# Mutational analysis of a nanobody against a polyketide cyclase

The target is a polyketide cyclase from Actinomycetes.

Target sequence: MDPAVRAAIDAANKNDIAAFLGCFTEDGVVDDWGREFRGAKRIAEWSDNEFIGKQVSLDVTDVEERDGEIVVTAQVGGSGFNGPSHFSFRVDGDKVSRMTIRA

Starting nanobody, numbered sequentially rather than by an antibody scheme: EVQLVESGGGLVQPGGSLRLSCAASGFTFDDYAMSWVRQAPGKGLEWVATIGRDGSIIDYVDSVKGRFTISRDNAKKSLYLQMNSLRAEDTAVYYCAKGPLGFAAKDSGYRGQGTLVTVSS

Predicted starting complex, target first:
Amino acid sequence: MDPAVRAAIDAANKNDIAAFLGCFTEDGVVDDWGREFRGAKRIAEWSDNEFIGKQVSLDVTDVEERDGEIVVTAQVGGSGFNGPSHFSFRVDGDKVSRMTIRA
Amino acid sequence: EVQLVESGGGLVQPGGSLRLSCAASGFTFDDYAMSWVRQAPGKGLEWVATIGRDGSIIDYVDSVKGRFTISRDNAKKSLYLQMNSLRAEDTAVYYCAKGPLGFAAKDSGYRGQGTLVTVSS
């Protein structure tokens, strides 16, 4: 698994918002079911309300590459449900430029 | 305070239909994806469907595709699940949840009390 993607997942699983934000490029984007959050301030607000602030855990079950993105399938825990979720990552250099969350 | 109130459950024969409703309050409904989840007797929670904030992104668990339709009315702050061609395996308590996928399962503040659907001859 790409080191940038591994760092983002590890930060999320540690509930470490500073480490998580540091995984993104300056204009990085989280797309949560069509809700886009661009830049560290917006991503932090979203994460505090809906992701790290809800103590999510990600149990990775598969990793594959599609269309230049790394697609991580994870069993979501914490406040979330037990269903496979797909986290698609676009990497720019050693950082994540986009993380897209779908079923 | 987030509140989600499900209704519309009941006893129905296989092949029948039900329409579930969820009334939402205490948050900006229009800004969030909303989900239906269910729990069959003696089983864990299962994700059923999620709808994005404006209805443009929708997905379902494979077992209900083509039979169930999730929808929302942002003016009424309401979420719906139209369930057609019901089967015995659809028997469960159905919960409305704030947010996509599994957000509501462990956080009871983001999930309603549920409404029971029983599919039986």

Every structure and effect described here is predicted, and none rests on measurement.

## The CDR3 loop and the surroundings of target Trp33

The first step is Leu101→Pro in the binder's CDR3, and the variant ranks about level with the starting baseline for predicted binding. Leucine only grazes target Phe81, whereas proline rests against both Phe81 and target Trp33. Binder Ala33 also meets Trp33, but the salt bridge from binder Asp107 to target Lys54 is lost. These changes may offset one another, and Leu101 stays.

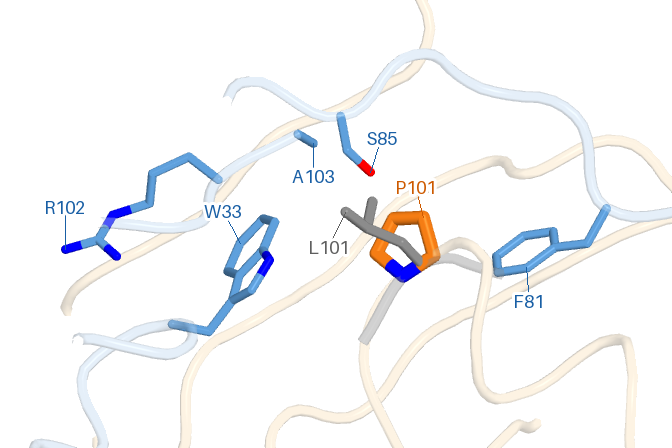
Leu101→Pro near target Trp33 and Phe81, with the old side chain in gray, the new one in orange and target residues in blue. In every panel, a dashed line is a polar contact in that particular model; a bond that most other predictions lack is treated as absent in the text.

Introducing Thr50→Ser into CDR2 leaves the predicted affinity essentially unchanged. Both residues lie against target Trp33. Serine keeps the hydroxyl and gives up a methyl group, which suggests that the methyl contributes little. The baseline keeps threonine.

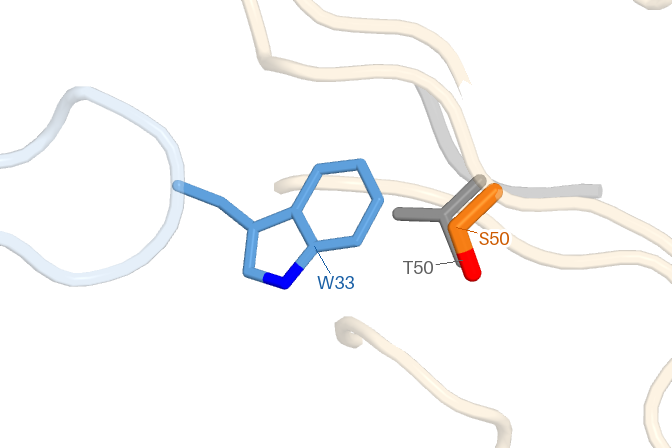
Thr50→Ser beside target Trp33.

The Gly102→Tyr variant, altered in CDR3, is expected to bind more tightly than the baseline. Glycine makes only glancing contact with target Phe81. Tyrosine forms a hydrogen bond with target Asp32 and nestles against target Phe51, Val76 and Ile101, while binder Ala33 gains contact with target Trp33. A hydrophobic patch beside a carboxylate plausibly suits an aromatic ring tipped with a hydroxyl. Tyr102 is carried forward.

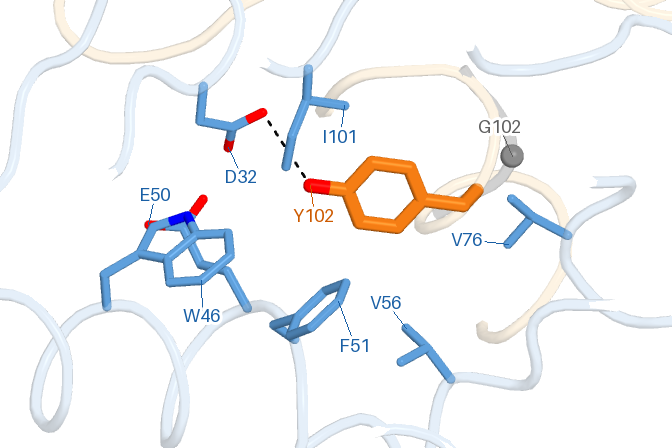
Gly102→Tyr among target residues including Asp32, Phe51, Val76 and Ile101.

With Ala33→Leu in CDR1, the modelled interface is far poorer than that of the baseline. Alanine sits against target Trp33, but the leucine variant cannot be placed reliably on the target, so its contacts are unknown. One reading is that the space beside the indole ring admits a methyl group and little more. Ala33 is retained.

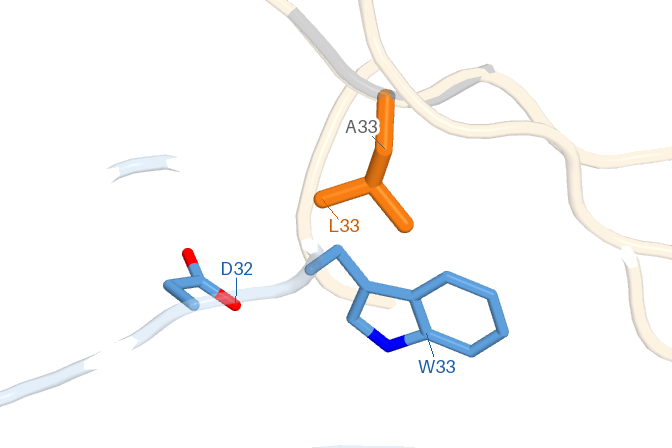
Ala33→Leu laid onto the earlier design's pose, with target Asp32 and Trp33.

The next mutation is Thr50→Glu in CDR2, and predicted affinity worsens sharply. Threonine contacts target Trp33, whereas the variant has no dependable binding geometry. Glutamate is longer and charged, and it may be hard both to fit and to strip of water beside the ring. The mutation is discarded.

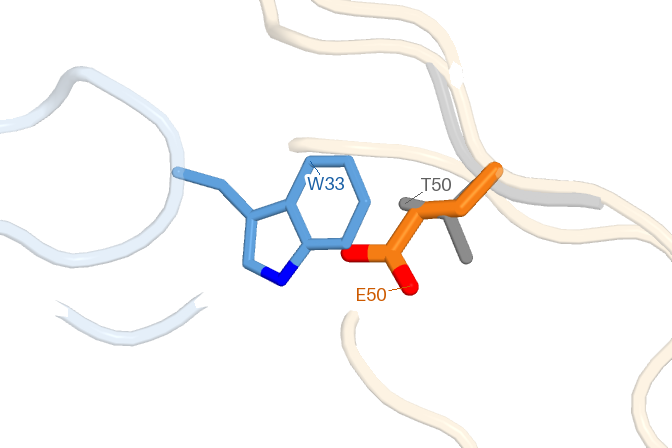
Thr50→Glu laid onto the earlier design's pose, with target Trp33.

## The charged residues of the target surface

Introduce Phe103→Gly into CDR3, and the result is no appreciable shift in computed binding. Phenylalanine lies along target Glu50 and Lys54, while glycine holds no persistent contact. The ring therefore seems to bring little net benefit on this charged patch. The baseline is unchanged.

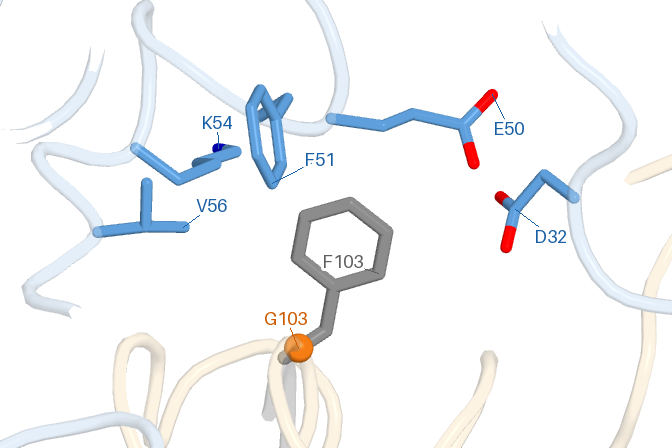
Phe103→Gly near target Glu50, Phe51 and Lys54.

Compared with the baseline, the CDR1 variant Asp31→Phe ranks higher for predicted binding. The aspartate residue forms a backbone hydrogen bond to target Arg35, which phenylalanine merely brushes. Elsewhere, binder Leu101 gains contact with target Ala103, and binder Ala33 loses contact with target Trp33. An aromatic ring can associate favorably with arginine, but so light a contact does not clearly explain the gain. Phe31 joins Tyr102 in the baseline.

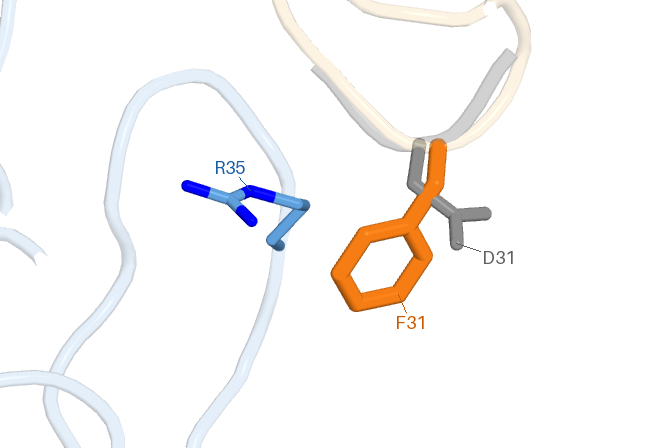
Asp31→Phe beside target Arg35.

Introducing Ile57→Gln into CDR2 greatly decreases the predicted affinity. Isoleucine lies against both Trp33 and Arg102 of the target. Glutamine keeps the Trp33 contact and adds a hydrogen bond to the backbone of target Gly34, but it gives up Arg102, and binder Leu101 parts from target Ala103. The new hydrogen bond apparently cannot replace the nonpolar packing, and Ile57 stays.

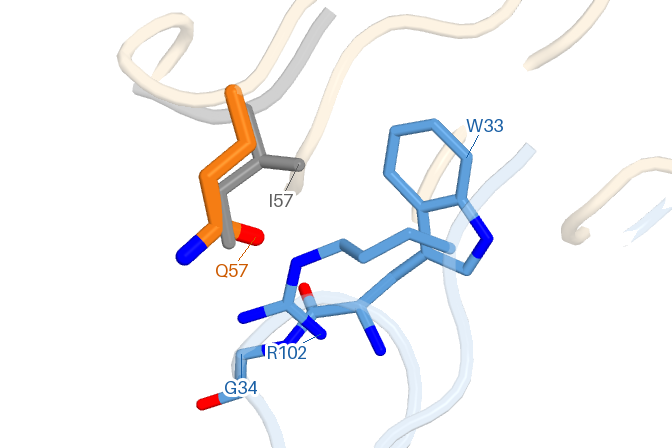
Ile57→Gln with target Trp33, Gly34 and Arg102.

The CDR3 variant Tyr110→Phe is expected to bind about as well as the baseline. Tyrosine only skims target Lys54 in this design, and phenylalanine settles more fully against it. Neither the hydroxyl nor the closer contact appears to matter much, and the mutation is not adopted.

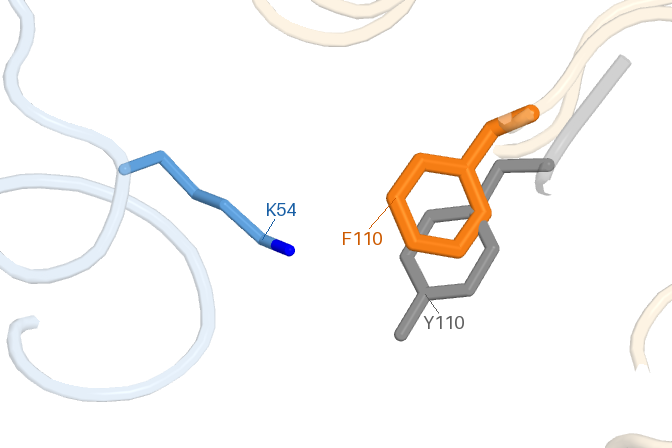
Tyr110→Phe beside target Lys54.

For Asp107→Asn, also in CDR3, the modelled interface is about as favorable as that of the baseline. Both residues make marginal contact with target Lys54. The salt bridge of the starting design is absent from this baseline, which may be why removing the charge costs so little. Asp107 remains.

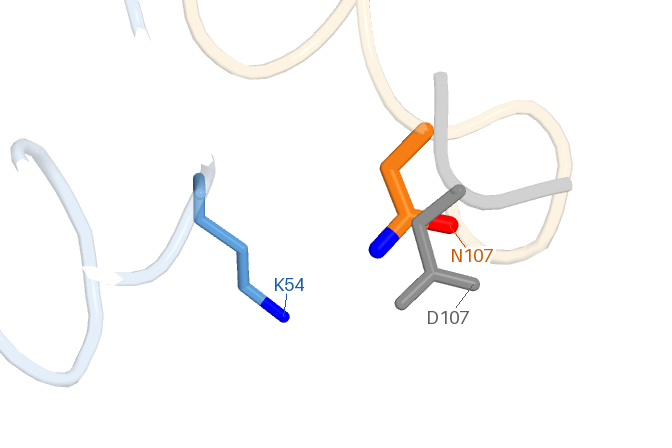
Asp107→Asn beside target Lys54.

The following step returns to CDR1 with Phe31→Gln, and predicted affinity falls. A light contact with target Arg35 gives way to a backbone hydrogen bond like the one seen with aspartate. Both polar residues thus make this bond and both rank below phenylalanine, suggesting that aromatic or hydrophobic character matters more here. Phe31 is kept.

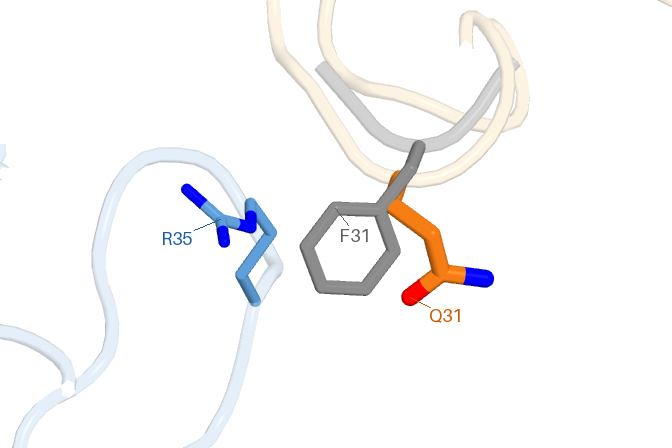
Phe31→Gln beside target Arg35.

## CDR2 against target Trp33 and Arg102

Introduce Gly52→Tyr into CDR2, and a steep decline in computed binding follows. Glycine lies just within reach of target Trp33, and the tyrosine variant yields no trustworthy arrangement of the complex. A residue with little contact may still matter because it leaves room for the target to approach. The baseline keeps glycine.

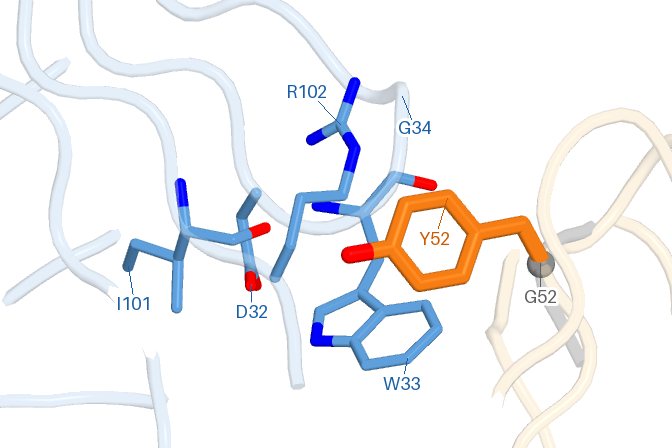
Gly52→Tyr laid onto the earlier design's pose, near target Trp33, Gly34 and Arg102.

Set against the same baseline, Gly52→Ile ranks far lower for predicted binding. Glycine's slight contact with target Trp33 again gives way to an uncertain placement. Since aromatic and aliphatic replacements fare alike, the cause may be bulk, or the loss of a backbone conformation that glycine adopts easily. Gly52 stays.

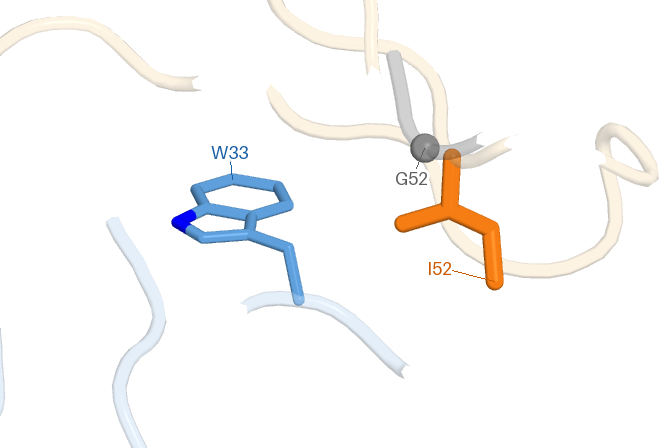
Gly52→Ile beside target Trp33.

Introducing Ile57→Glu into the binder lowers its predicted affinity by a wide margin. Glutamate preserves isoleucine's contacts with target Trp33 and Arg102 and adds a salt bridge to the arginine. Binder Ala33 regains target Trp33, but binder Arg53 and Leu101 lose target Arg35 and Ala103, respectively. The ion pair may not repay the cost of partly burying a carboxylate, and the mutation is set aside.

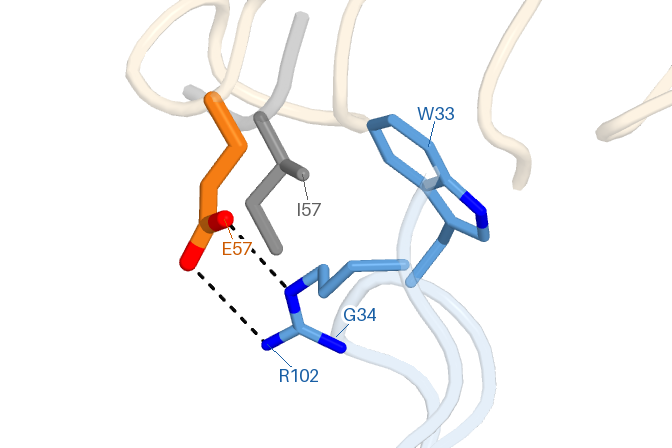
Ile57→Glu with target Trp33, Gly34 and Arg102.

The Thr50→Val variant is expected to bind far less tightly than the baseline. Valine touches target Trp33 as threonine does, yet binder Arg53 separates from target Arg35 and binder Leu101 from target Ala103. The two side chains are similar in shape, with a methyl replacing the hydroxyl. Given the earlier tolerance of serine, this points to a preference for a small residue bearing a hydroxyl, although no hydrogen bond to the target is evident. Thr50 is retained.

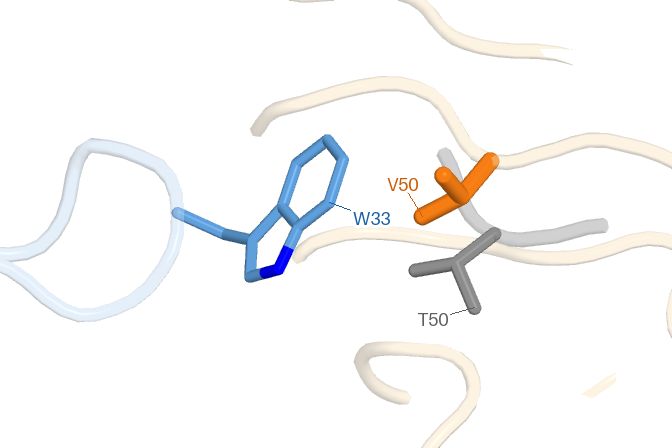
Thr50→Val beside target Trp33.

With Asp59→Asn in CDR2, the modelled interface is much less favorable than that of the baseline. Either residue rests against target Trp33 and Ala103, although binder Leu101 loses its own contact with Ala103 in the variant. The direct contacts do not account for so large an effect, which may reflect a role for the negative charge. Asp59 remains.

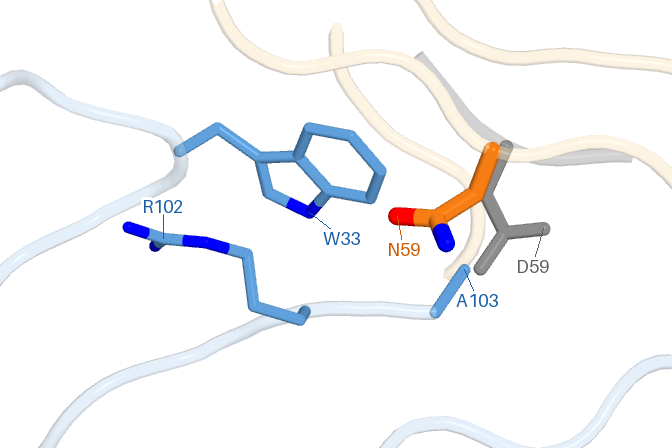
Asp59→Asn with target Trp33, Arg102 and Ala103.

The next mutation is Ile57→Asp, and predicted affinity drops steeply. Like glutamate, aspartate keeps the contacts with target Trp33 and Arg102 and forms a salt bridge with the latter, while binder Leu101 loses target Ala103. All three polar replacements gain a polar interaction and still rank far lower, so isoleucine's hydrophobic surface is probably what this site favors. Ile57 is kept.

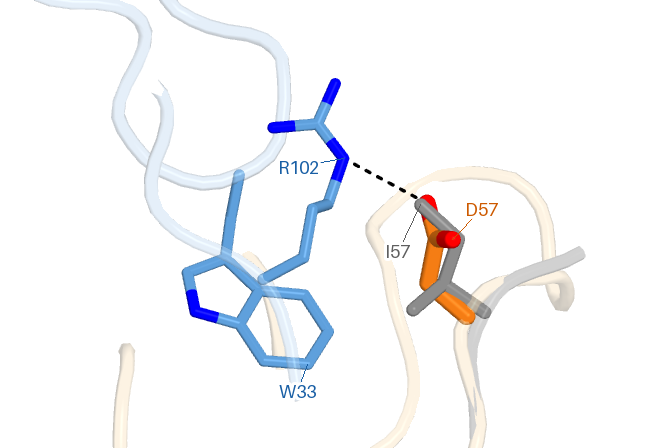
Ile57→Asp with the old binder laid onto the new pose, beside target Trp33 and Arg102.

## CDR3 against target Glu50 and Lys54

Introduce Phe103→Leu into CDR3, and computed binding improves. Leucine lies against the same helical target residues as phenylalanine, Glu50 and Lys54, so the contacts alone do not explain the difference. Because glycine earlier matched phenylalanine, the ring may carry a cost in fit that cancels its packing, whereas the smaller leucine may pack without that cost. Leu103 enters the baseline.

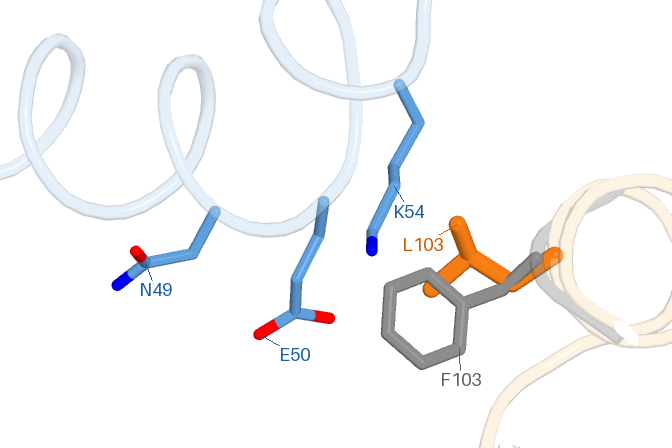
Phe103→Leu with target Asn49, Glu50 and Lys54.

Tested against this updated baseline, Tyr110→Phe ranks about equally for predicted binding. Here tyrosine rests on target Lys54 and phenylalanine has no lasting contact, reversing the earlier trend. A neutral result in both settings suggests that this contact contributes little. Tyr110 stays.

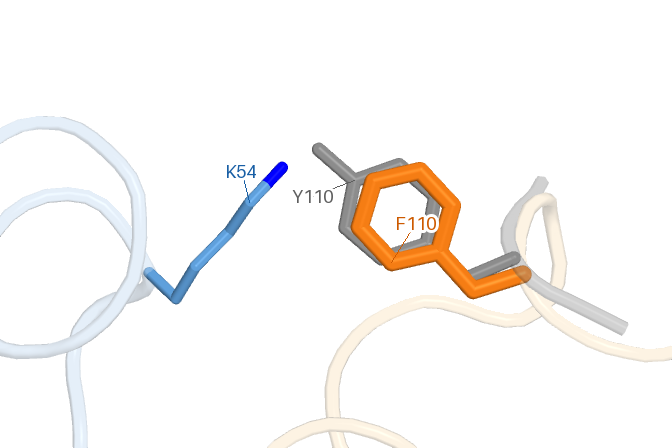
Tyr110→Phe and the neighboring target Lys54.

## The interface as a whole

The best design combines Gly102→Tyr, Asp31→Phe and Phe103→Leu. It ranks far above the starting nanobody for predicted binding, and its interface is modelled with confidence.

Final sequence: EVQLVESGGGLVQPGGSLRLSCAASGFTFDFYAMSWVRQAPGKGLEWVATIGRDGSIIDYVDSVKGRFTISRDNAKKSLYLQMNSLRAEDTAVYYCAKGPLYLAAKDSGYRGQGTLVTVSS

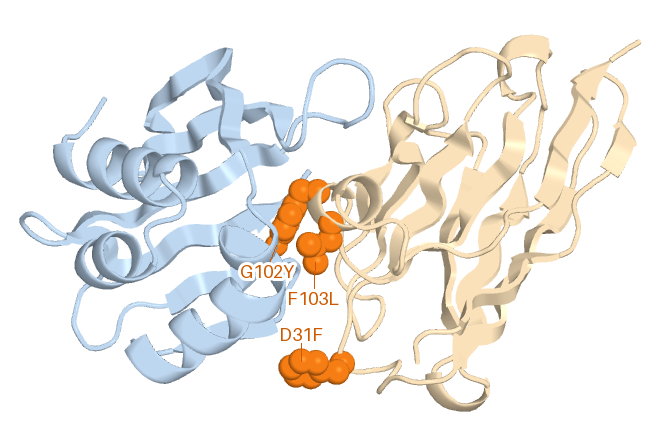
The final complex, with the target in pale blue, the binder in pale orange and the side chains that differ from the start as orange spheres.

The predictions favor a binder that fits closely around target Trp33, which in the final design contacts binder Thr50, Ile57, Asp59, Pro100 and Leu101. In this region of the binder they prefer a small hydroxyl-bearing residue at position 50, hydrophobic isoleucine at 57 and aspartate over its amide at 59, with Ala33 and Gly52 left small.

Elsewhere, they favor tyrosine at binder position 102, where it reaches target Asp32 and the hydrophobic patch of Phe51, Val76 and Ile101. They also prefer phenylalanine at 31, beside target Arg35, and leucine at 103, along target Glu50 and Lys54, so a charged target residue need not call for a charged partner. The charge of binder Asp107 and the hydroxyl of Tyr110 appear dispensable where tested. Binder Leu45 meets target Phe81, Trp47 meets target Ala103, and Lys106 meets target Gln55 and Gly77, but the preferences of these positions are untested.

The predictions most strongly disfavor added bulk at binder positions 33 and 52, glutamate or valine at 50, asparagine at 59, and polar or acidic residues at 57, even when these offer a new hydrogen bond or salt bridge.